# Shaping a minibinder for a bacterial PTS EIIA protein

An arginine reached out from one of the target's helices and hydrogen-bonded to the backbone at the very end of the starting binder. It marked one side of a mixed site, part charged and part hydrophobic, on a bacterial PTS EIIA type-2 domain-containing protein.

The target sequence: MKMDFGVFPVQLSDYLSENLIFLDLDADDKYHAFKTMVARMAKQNVIAEPATFLNEVIARENIEPTCIGRGIALPHTRTLCVKKPIIAFARTNQSISFTQTRNDGVQLIFMMGTPKDEANQYLQILARLCRLLRRSEFREKLLTASSPKEILKLFDEFDTPLN

The starting minibinder, 79 residues long: SDEELRKELRKIFEKGENPRKNFVEFLLKNVPRFREEFKGKSKEELRDYGNILVVFVKEFLDKFPTFDQVLDLMEIIIQ

The two are predicted to dock like this:
Amino acid sequence: MKMDFGVFPVQLSDYLSENLIFLDLDADDKYHAFKTMVARMAKQNVIAEPATFLNEVIARENIEPTCIGRGIALPHTRTLCVKKPIIAFARTNQSISFTQTRNDGVQLIFMMGTPKDEANQYLQILARLCRLLRRSEFREKLLTASSPKEILKLFDEFDTPLN
Amino acid sequence: SDEELRKELRKIFEKGENPRKNFVEFLLKNVPRFREEFKGKSKEELRDYGNILVVFVKEFLDKFPTFDQVLDLMEIIIQ
Repeated sequence: MKMDFGVFPVQLSDYLSENLIFLDLDADDKYHAFKTMVARMAKQNVIAEPATFLNEVIARENIEPTCIGRGIALPHTRTLCVKKPIIAFARTNQSISFTQTRNDGVQLIFMMGTPKDEANQYLQILARLCRLLRRSEFREKLLTASSPKEILKLFDEFDTPLN
Repeated sequence: SDEELRKELRKIFEKGENPRKNFVEFLLKNVPRFREEFKGKSKEELRDYGNILVVFVKEFLDKFPTFDQVLDLMEIIIQ
């Protein structure tokens, strides 16, 4: 039986909002970035138990760092702390090391929380996001965008249905 | 067999020195579907695939009944 990856939500921008896009984030390391992002997400009332959510994200990160190269990391958790999938995006002012052995730093952080009972949806969202992030033009525009509204517009522009 | 392939992948993730490179080499050695996919790809492109796939496959290796389903996930991720 094949998994049903052929039917996706309308757009990735359905899981993003302006108030979850954090441009020019200051952080000393990845854990400081996660704390800052979760604190800002909590102010938007999208997370039921922010401390639990943060601990779950850190626990997942410690299993295998979520940096995927090209300045990108995807900290995430499947969790009871959210009622629907959410994505927070941060662009950091400085490169942040996600491992001790790489000379590549991370500046683009996509933090994702999904309900525990929605494993297929989680995979669909992550796969679609990774496909966009492999495109250098998309990454370059994320690095230079001047507003959260511009970030959302980039997702609308680049996120096309799978053929 | 499926279990032998899963066991080999668990070793790659546990041994840890360069799991992302070792994962790509595993696919080239043991999975004909990916030999053609990876044919002609540069070292940079293969590194990108390894970086992305390890993040997700390590999380889901034991979540699907068949190894073919794990391979299907990998193909969707790298499309």

Every structure and every effect on binding here was computed, not measured. Each round made one or more swaps in the current lead, the best binder up to that point, and was judged against it.

## Round 1: E44->W

The swap E44->W, in binder helix 4, came out far behind in the prediction and was dropped. The glutamate had only grazed target R70, and tryptophan found no stable partner. Losing a negative charge near that arginine may have mattered, though so faint a contact hardly explains the gap.

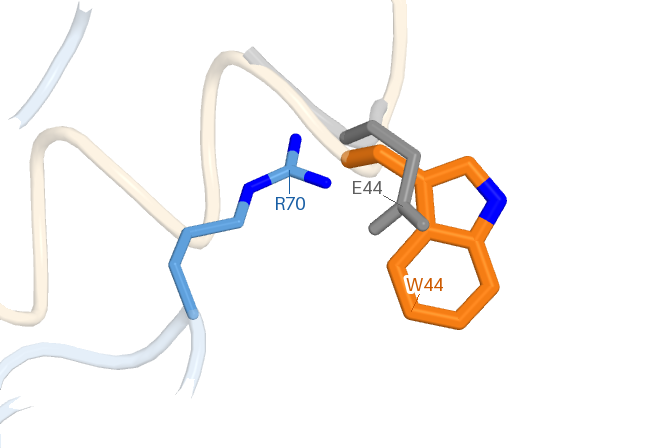
E44->W near target R70, with the old side chain gray, the new one orange and target residues blue. Only one of the repeated predictions is pictured each time, with dashes for its possible hydrogen bonds; a bond that most other predictions lack is treated as absent in the text.

## Round 2: I52->E

I52->E, also in helix 4, landed far behind in the prediction. Isoleucine had rested against target I68, C130 and R134. Glutamate made salt bridges to target R70 and R134 but left C130, and binder Q79 lost its backbone hydrogen bond to R134. The spot apparently suited a hydrophobic side chain despite the nearby arginines, and I52 stayed.

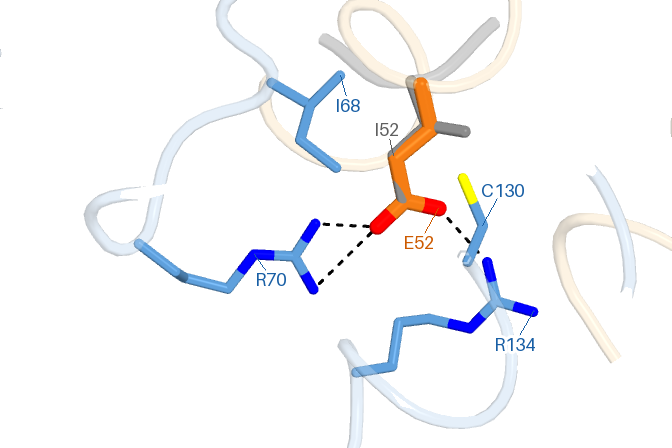
I52->E among target I68, R70, C130 and R134.

## Round 3: K58->E and F64->Y

Together, K58->E in helix 4 and F64->Y in the following loop came out ahead in the prediction and became the current lead. Position 58 gave up a salt bridge to target E64 and a hydrogen bond to the target I63 backbone, instead leaning on target R60 and I63. Position 64 lost target M3 without finding a lasting replacement.

The whole binder shifted, bringing its F13 against target E64. A negative charge may have sat more comfortably than lysine beside target R60, but neither swap was tested alone.

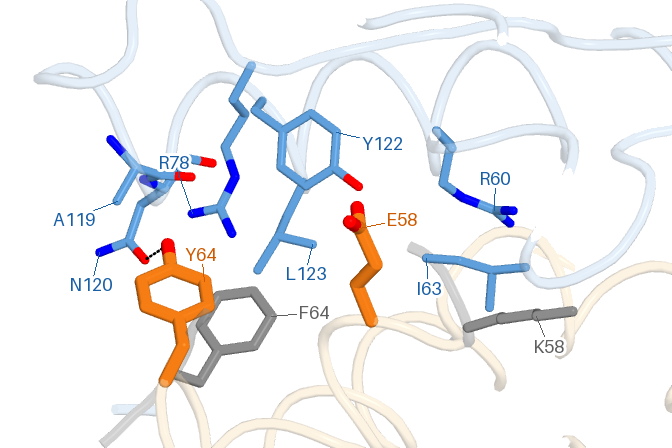
K58->E and F64->Y near target R60, I63, N120 and L123, with the old binder laid onto the new pose.

## Round 4: L73->W

With L73->W in helix 5, the design fell far behind in the prediction and was set aside. Leucine had touched target L123 and A127. Tryptophan traded A127 for target M3, while binder E59 lost its hydrogen bond to target Y122. The rigid ring was probably too bulky to fit without disturbing the interface.

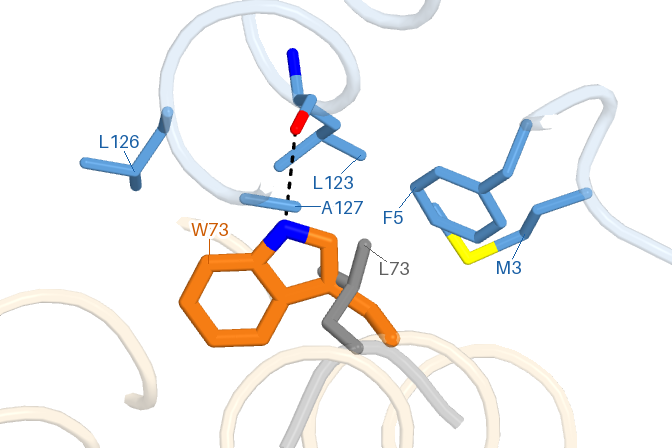
L73->W beside target M3, F5, L123 and A127.

## Round 5: I78->K

The prediction put I78->K, at the end of helix 5, far behind, so the current lead stood. Isoleucine had lain against target R134. The lysine variant could not be placed reliably on the target, leaving repulsion from that arginine as only a guess.

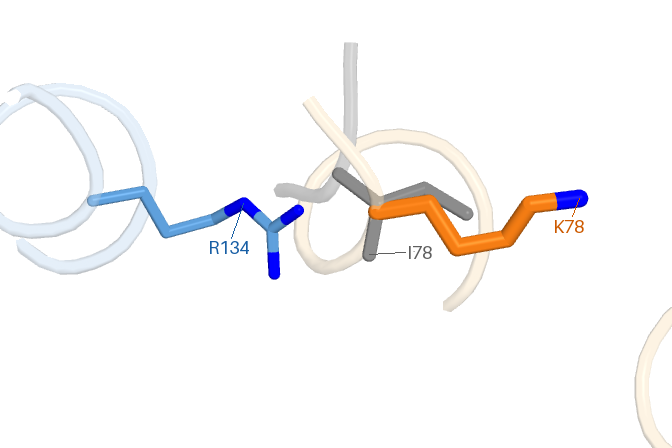
I78->K next to target R134.

## Round 6: E58->I, E59->D and I78->K

Combining E58->I and E59->D in helix 4 with I78->K moved the design ahead in the prediction, and all three were kept. I58 held on to target R60 and I63 and added E64. The shorter D59 retained the hydrogen bond to target Y122, gaining another to target H76 and a salt bridge to R60.

K78 only skimmed target R134, but binder Y49 now engaged that arginine, and binder E44 paired with target R70. The lysine that had fared badly alone was thus tolerated in company, perhaps because the helix 4 swaps anchored the binder better.

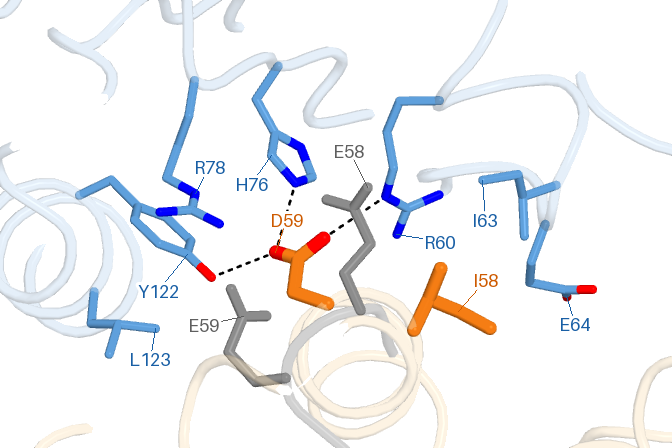
E58->I and E59->D facing target R60, I63, E64, H76 and Y122.

## Round 7: F13->D and E44->I

F13->D in helix 1, paired with E44->I, finished far behind in the prediction and was discarded. The swaps removed a ring that had covered target E64 and an acid that had paired with target R70. No trustworthy pose emerged, so the cause was unclear. Either the lost salt bridge or a new negative charge beside E64 could have hurt.

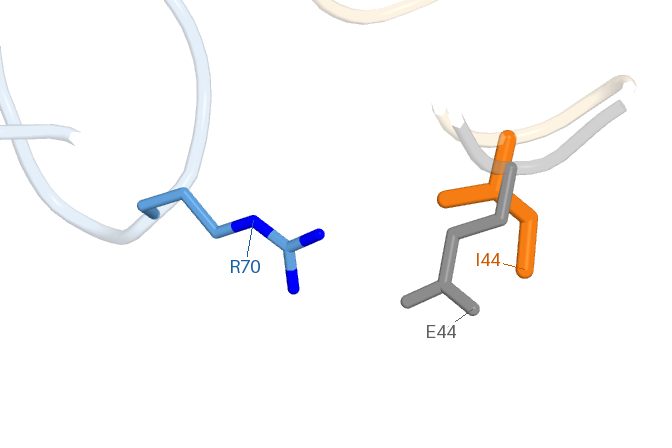
E44->I shown with target R70.

## Round 8: L73->R

L73->R came out about level in the prediction, and leucine was retained. Arginine lost target M3 but still lay along target L123 and A127, while binder Q69 gained a hydrogen bond to target N120. Its flexible hydrocarbon stem could plausibly stand in for leucine where tryptophan's ring could not.

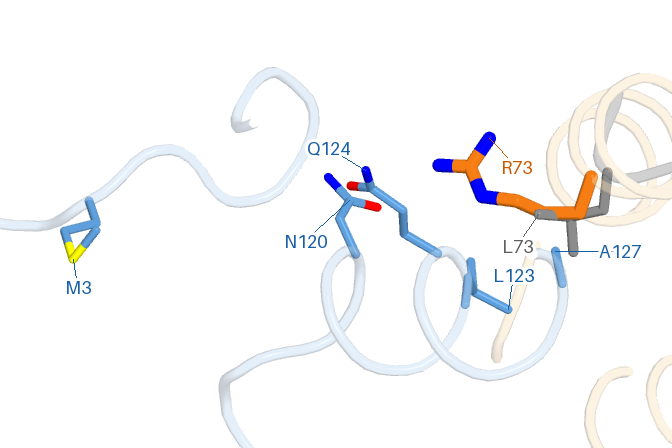
L73->R near target M3, N120, L123 and A127.

## Round 9: V54->M

The prediction was roughly a tie for V54->M in helix 4, leaving the current lead unchanged. Both side chains rested on target E64, and methionine's extra length reached nothing new.

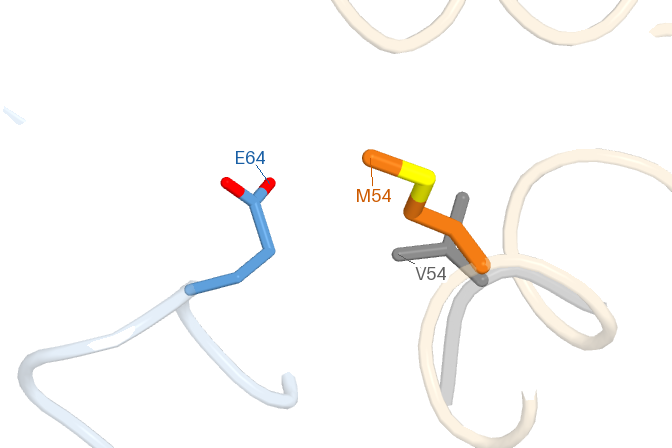
V54->M against target E64.

## Round 10: D48->Q and Q79->Y

D48->Q in helix 4 and Q79->Y at the binder's tail came out far behind in the prediction, and neither was kept. Neutral Q48 lost the salt bridge to target R70. Q79 had touched target R131 and L162 and hydrogen-bonded to the target N163 backbone, whereas tyrosine merely brushed R131 and R134. Either loss could have been responsible.

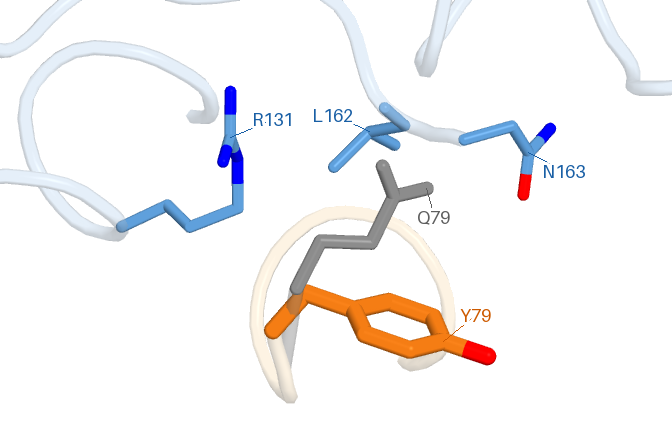
Q79->Y with target R131, L162 and N163.

## Round 11: R20->K and L73->M

A design carrying R20->K in helix 2 and L73->M fell behind in the prediction and was dropped. Arginine had formed a salt bridge to target E64 and hydrogen bonds to the target backbone at P65 and C67. Lysine kept none of these and sat near positively charged target R102. Methionine preserved leucine's contacts, so suspicion fell on the loss of arginine's forked, hydrogen-bonding tip.

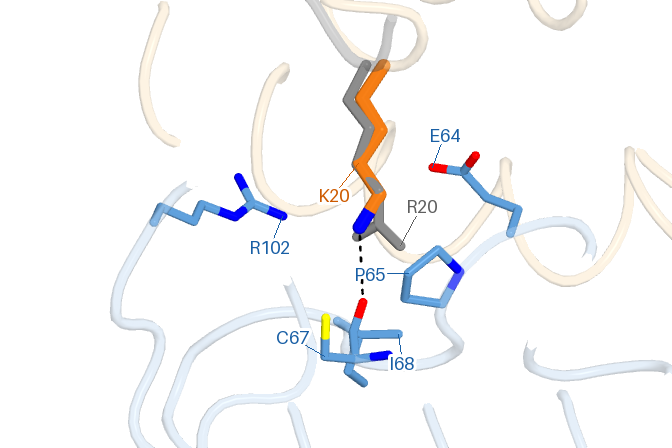
R20->K near target E64, P65, C67 and R102.

## Round 12: D72->Y

D72->Y in helix 5 ended up behind in the prediction, so aspartate stayed. It had hardly reached target M1, while tyrosine settled against target K2 and F5. Binder L73 lost target M3, hinting that the ring disturbed its neighbors, but the contacts gave no clear explanation.

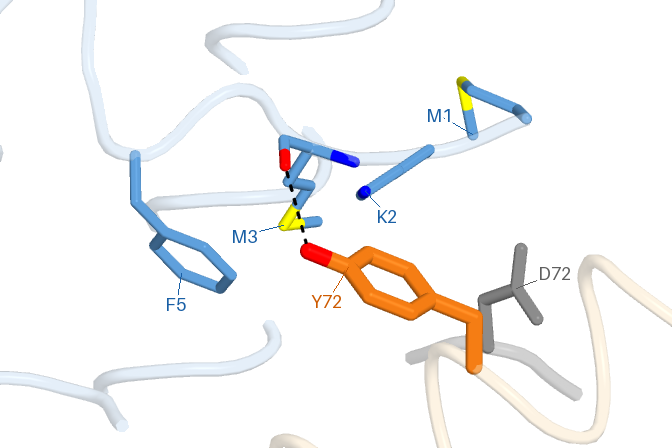
D72->Y beside target M1, K2, M3 and F5.

## Round 13: D48->N and I77->R

Pairing D48->N with I77->R in helix 5 left the design far behind in the prediction, and the current lead held. Position 48 again lost its salt bridge to target R70. I77 had nestled against target A127, C130 and R134, with a backbone hydrogen bond to R134, but arginine made no lasting contact. Both changes looked costly, though their shares could not be separated.

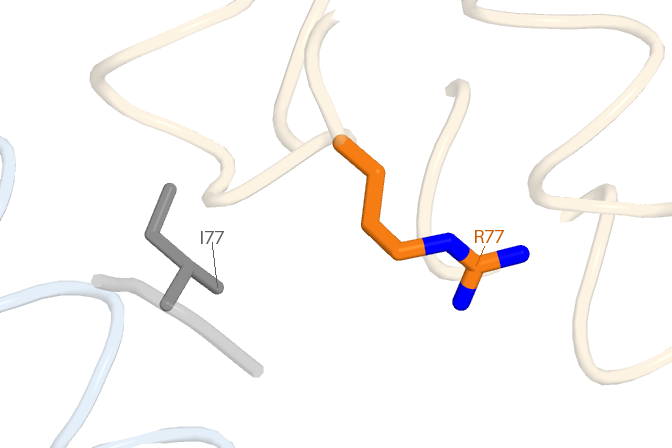
I77->R, with the old binder laid onto the new pose.

## Round 14: V55->I

V55->I in helix 4 came out ahead in the prediction and became the current lead. Valine's contact had been a backbone hydrogen bond to target R60, whereas isoleucine pressed against target T66 and I68. Elsewhere, binder L73 reached target F5, and binder D59 lost its hydrogen bond to target H76. The extra carbon probably filled space along the target loop.

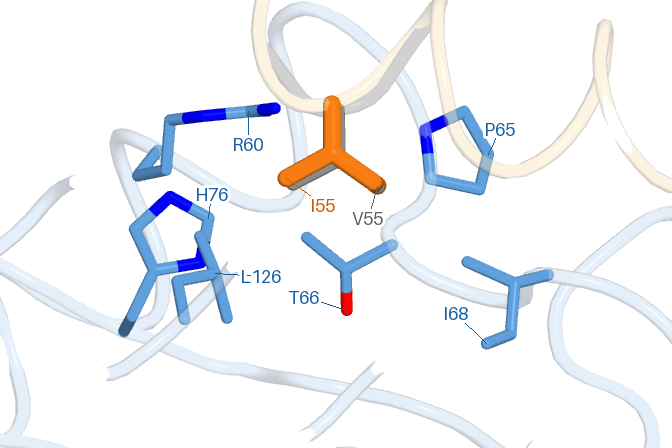
V55->I among target R60, T66, I68 and H76.

## Round 15: F26->Y and K43->E

F26->Y in helix 2 and K43->E in helix 4 pulled ahead in the prediction and were both kept. Neither position held a steady contact with the target before or after. Binder F13 gained target I63, but the contacts did little to explain the result.

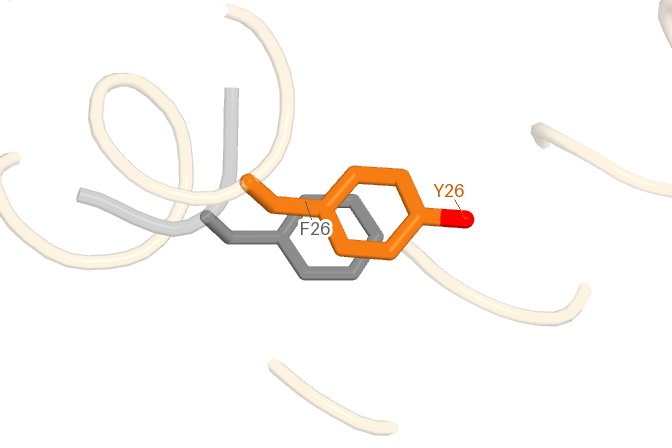
A close view of F26->Y on the binder.

## The final design

The round 15 design was the best overall, far ahead of the start in the prediction. It carried F26->Y, K43->E, V55->I, K58->I, E59->D, F64->Y and I78->K. In its confidently modelled interface, binder Y64 lay against target A119 and L123 and hydrogen-bonded to target N120.

The final sequence: SDEELRKELRKIFEKGENPRKNFVEYLLKNVPRFREEFKGKSEEELRDYGNILVIFVIDFLDKYPTFDQVLDLMEIIKQ

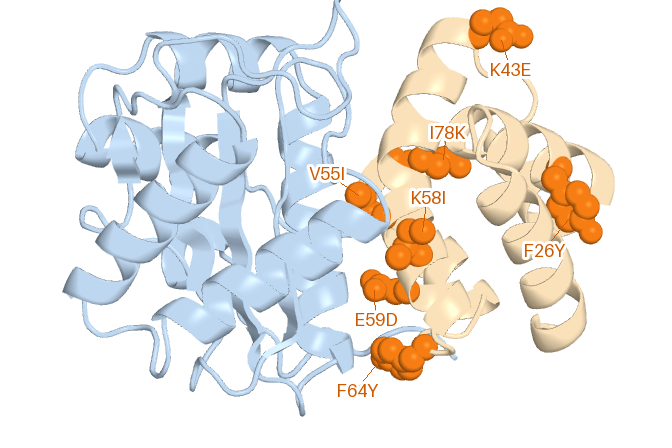
The final complex, with the target pale blue, the binder pale orange and side chains that differ from the start as orange spheres.

## What this target wants from a binder

The predictions favored branched hydrophobic side chains along binder helices 4 and 5. Binder I52 and I77 met target C130 and R134, binder I55 met target T66 and I68, and binder I58 met target R60, I63 and E64. Binder position 73 accepted leucine or arginine against target L123 and A127.

Around that core, the favored designs kept specific polar partners: binder R20 for target E64 and the adjoining backbone, acids at binder 44 and 48 for target R70, and binder D59 for target Y122. Much of that evidence came from combined swaps, making it less certain.

The predictions argued against glutamate at binder 52 and large rings at 44, 72 and 73. Lysine at 78 was acceptable only alongside other changes. Added contacts were no guarantee, since even new salt bridges accompanied weaker predicted binding when they replaced a well-seated isoleucine.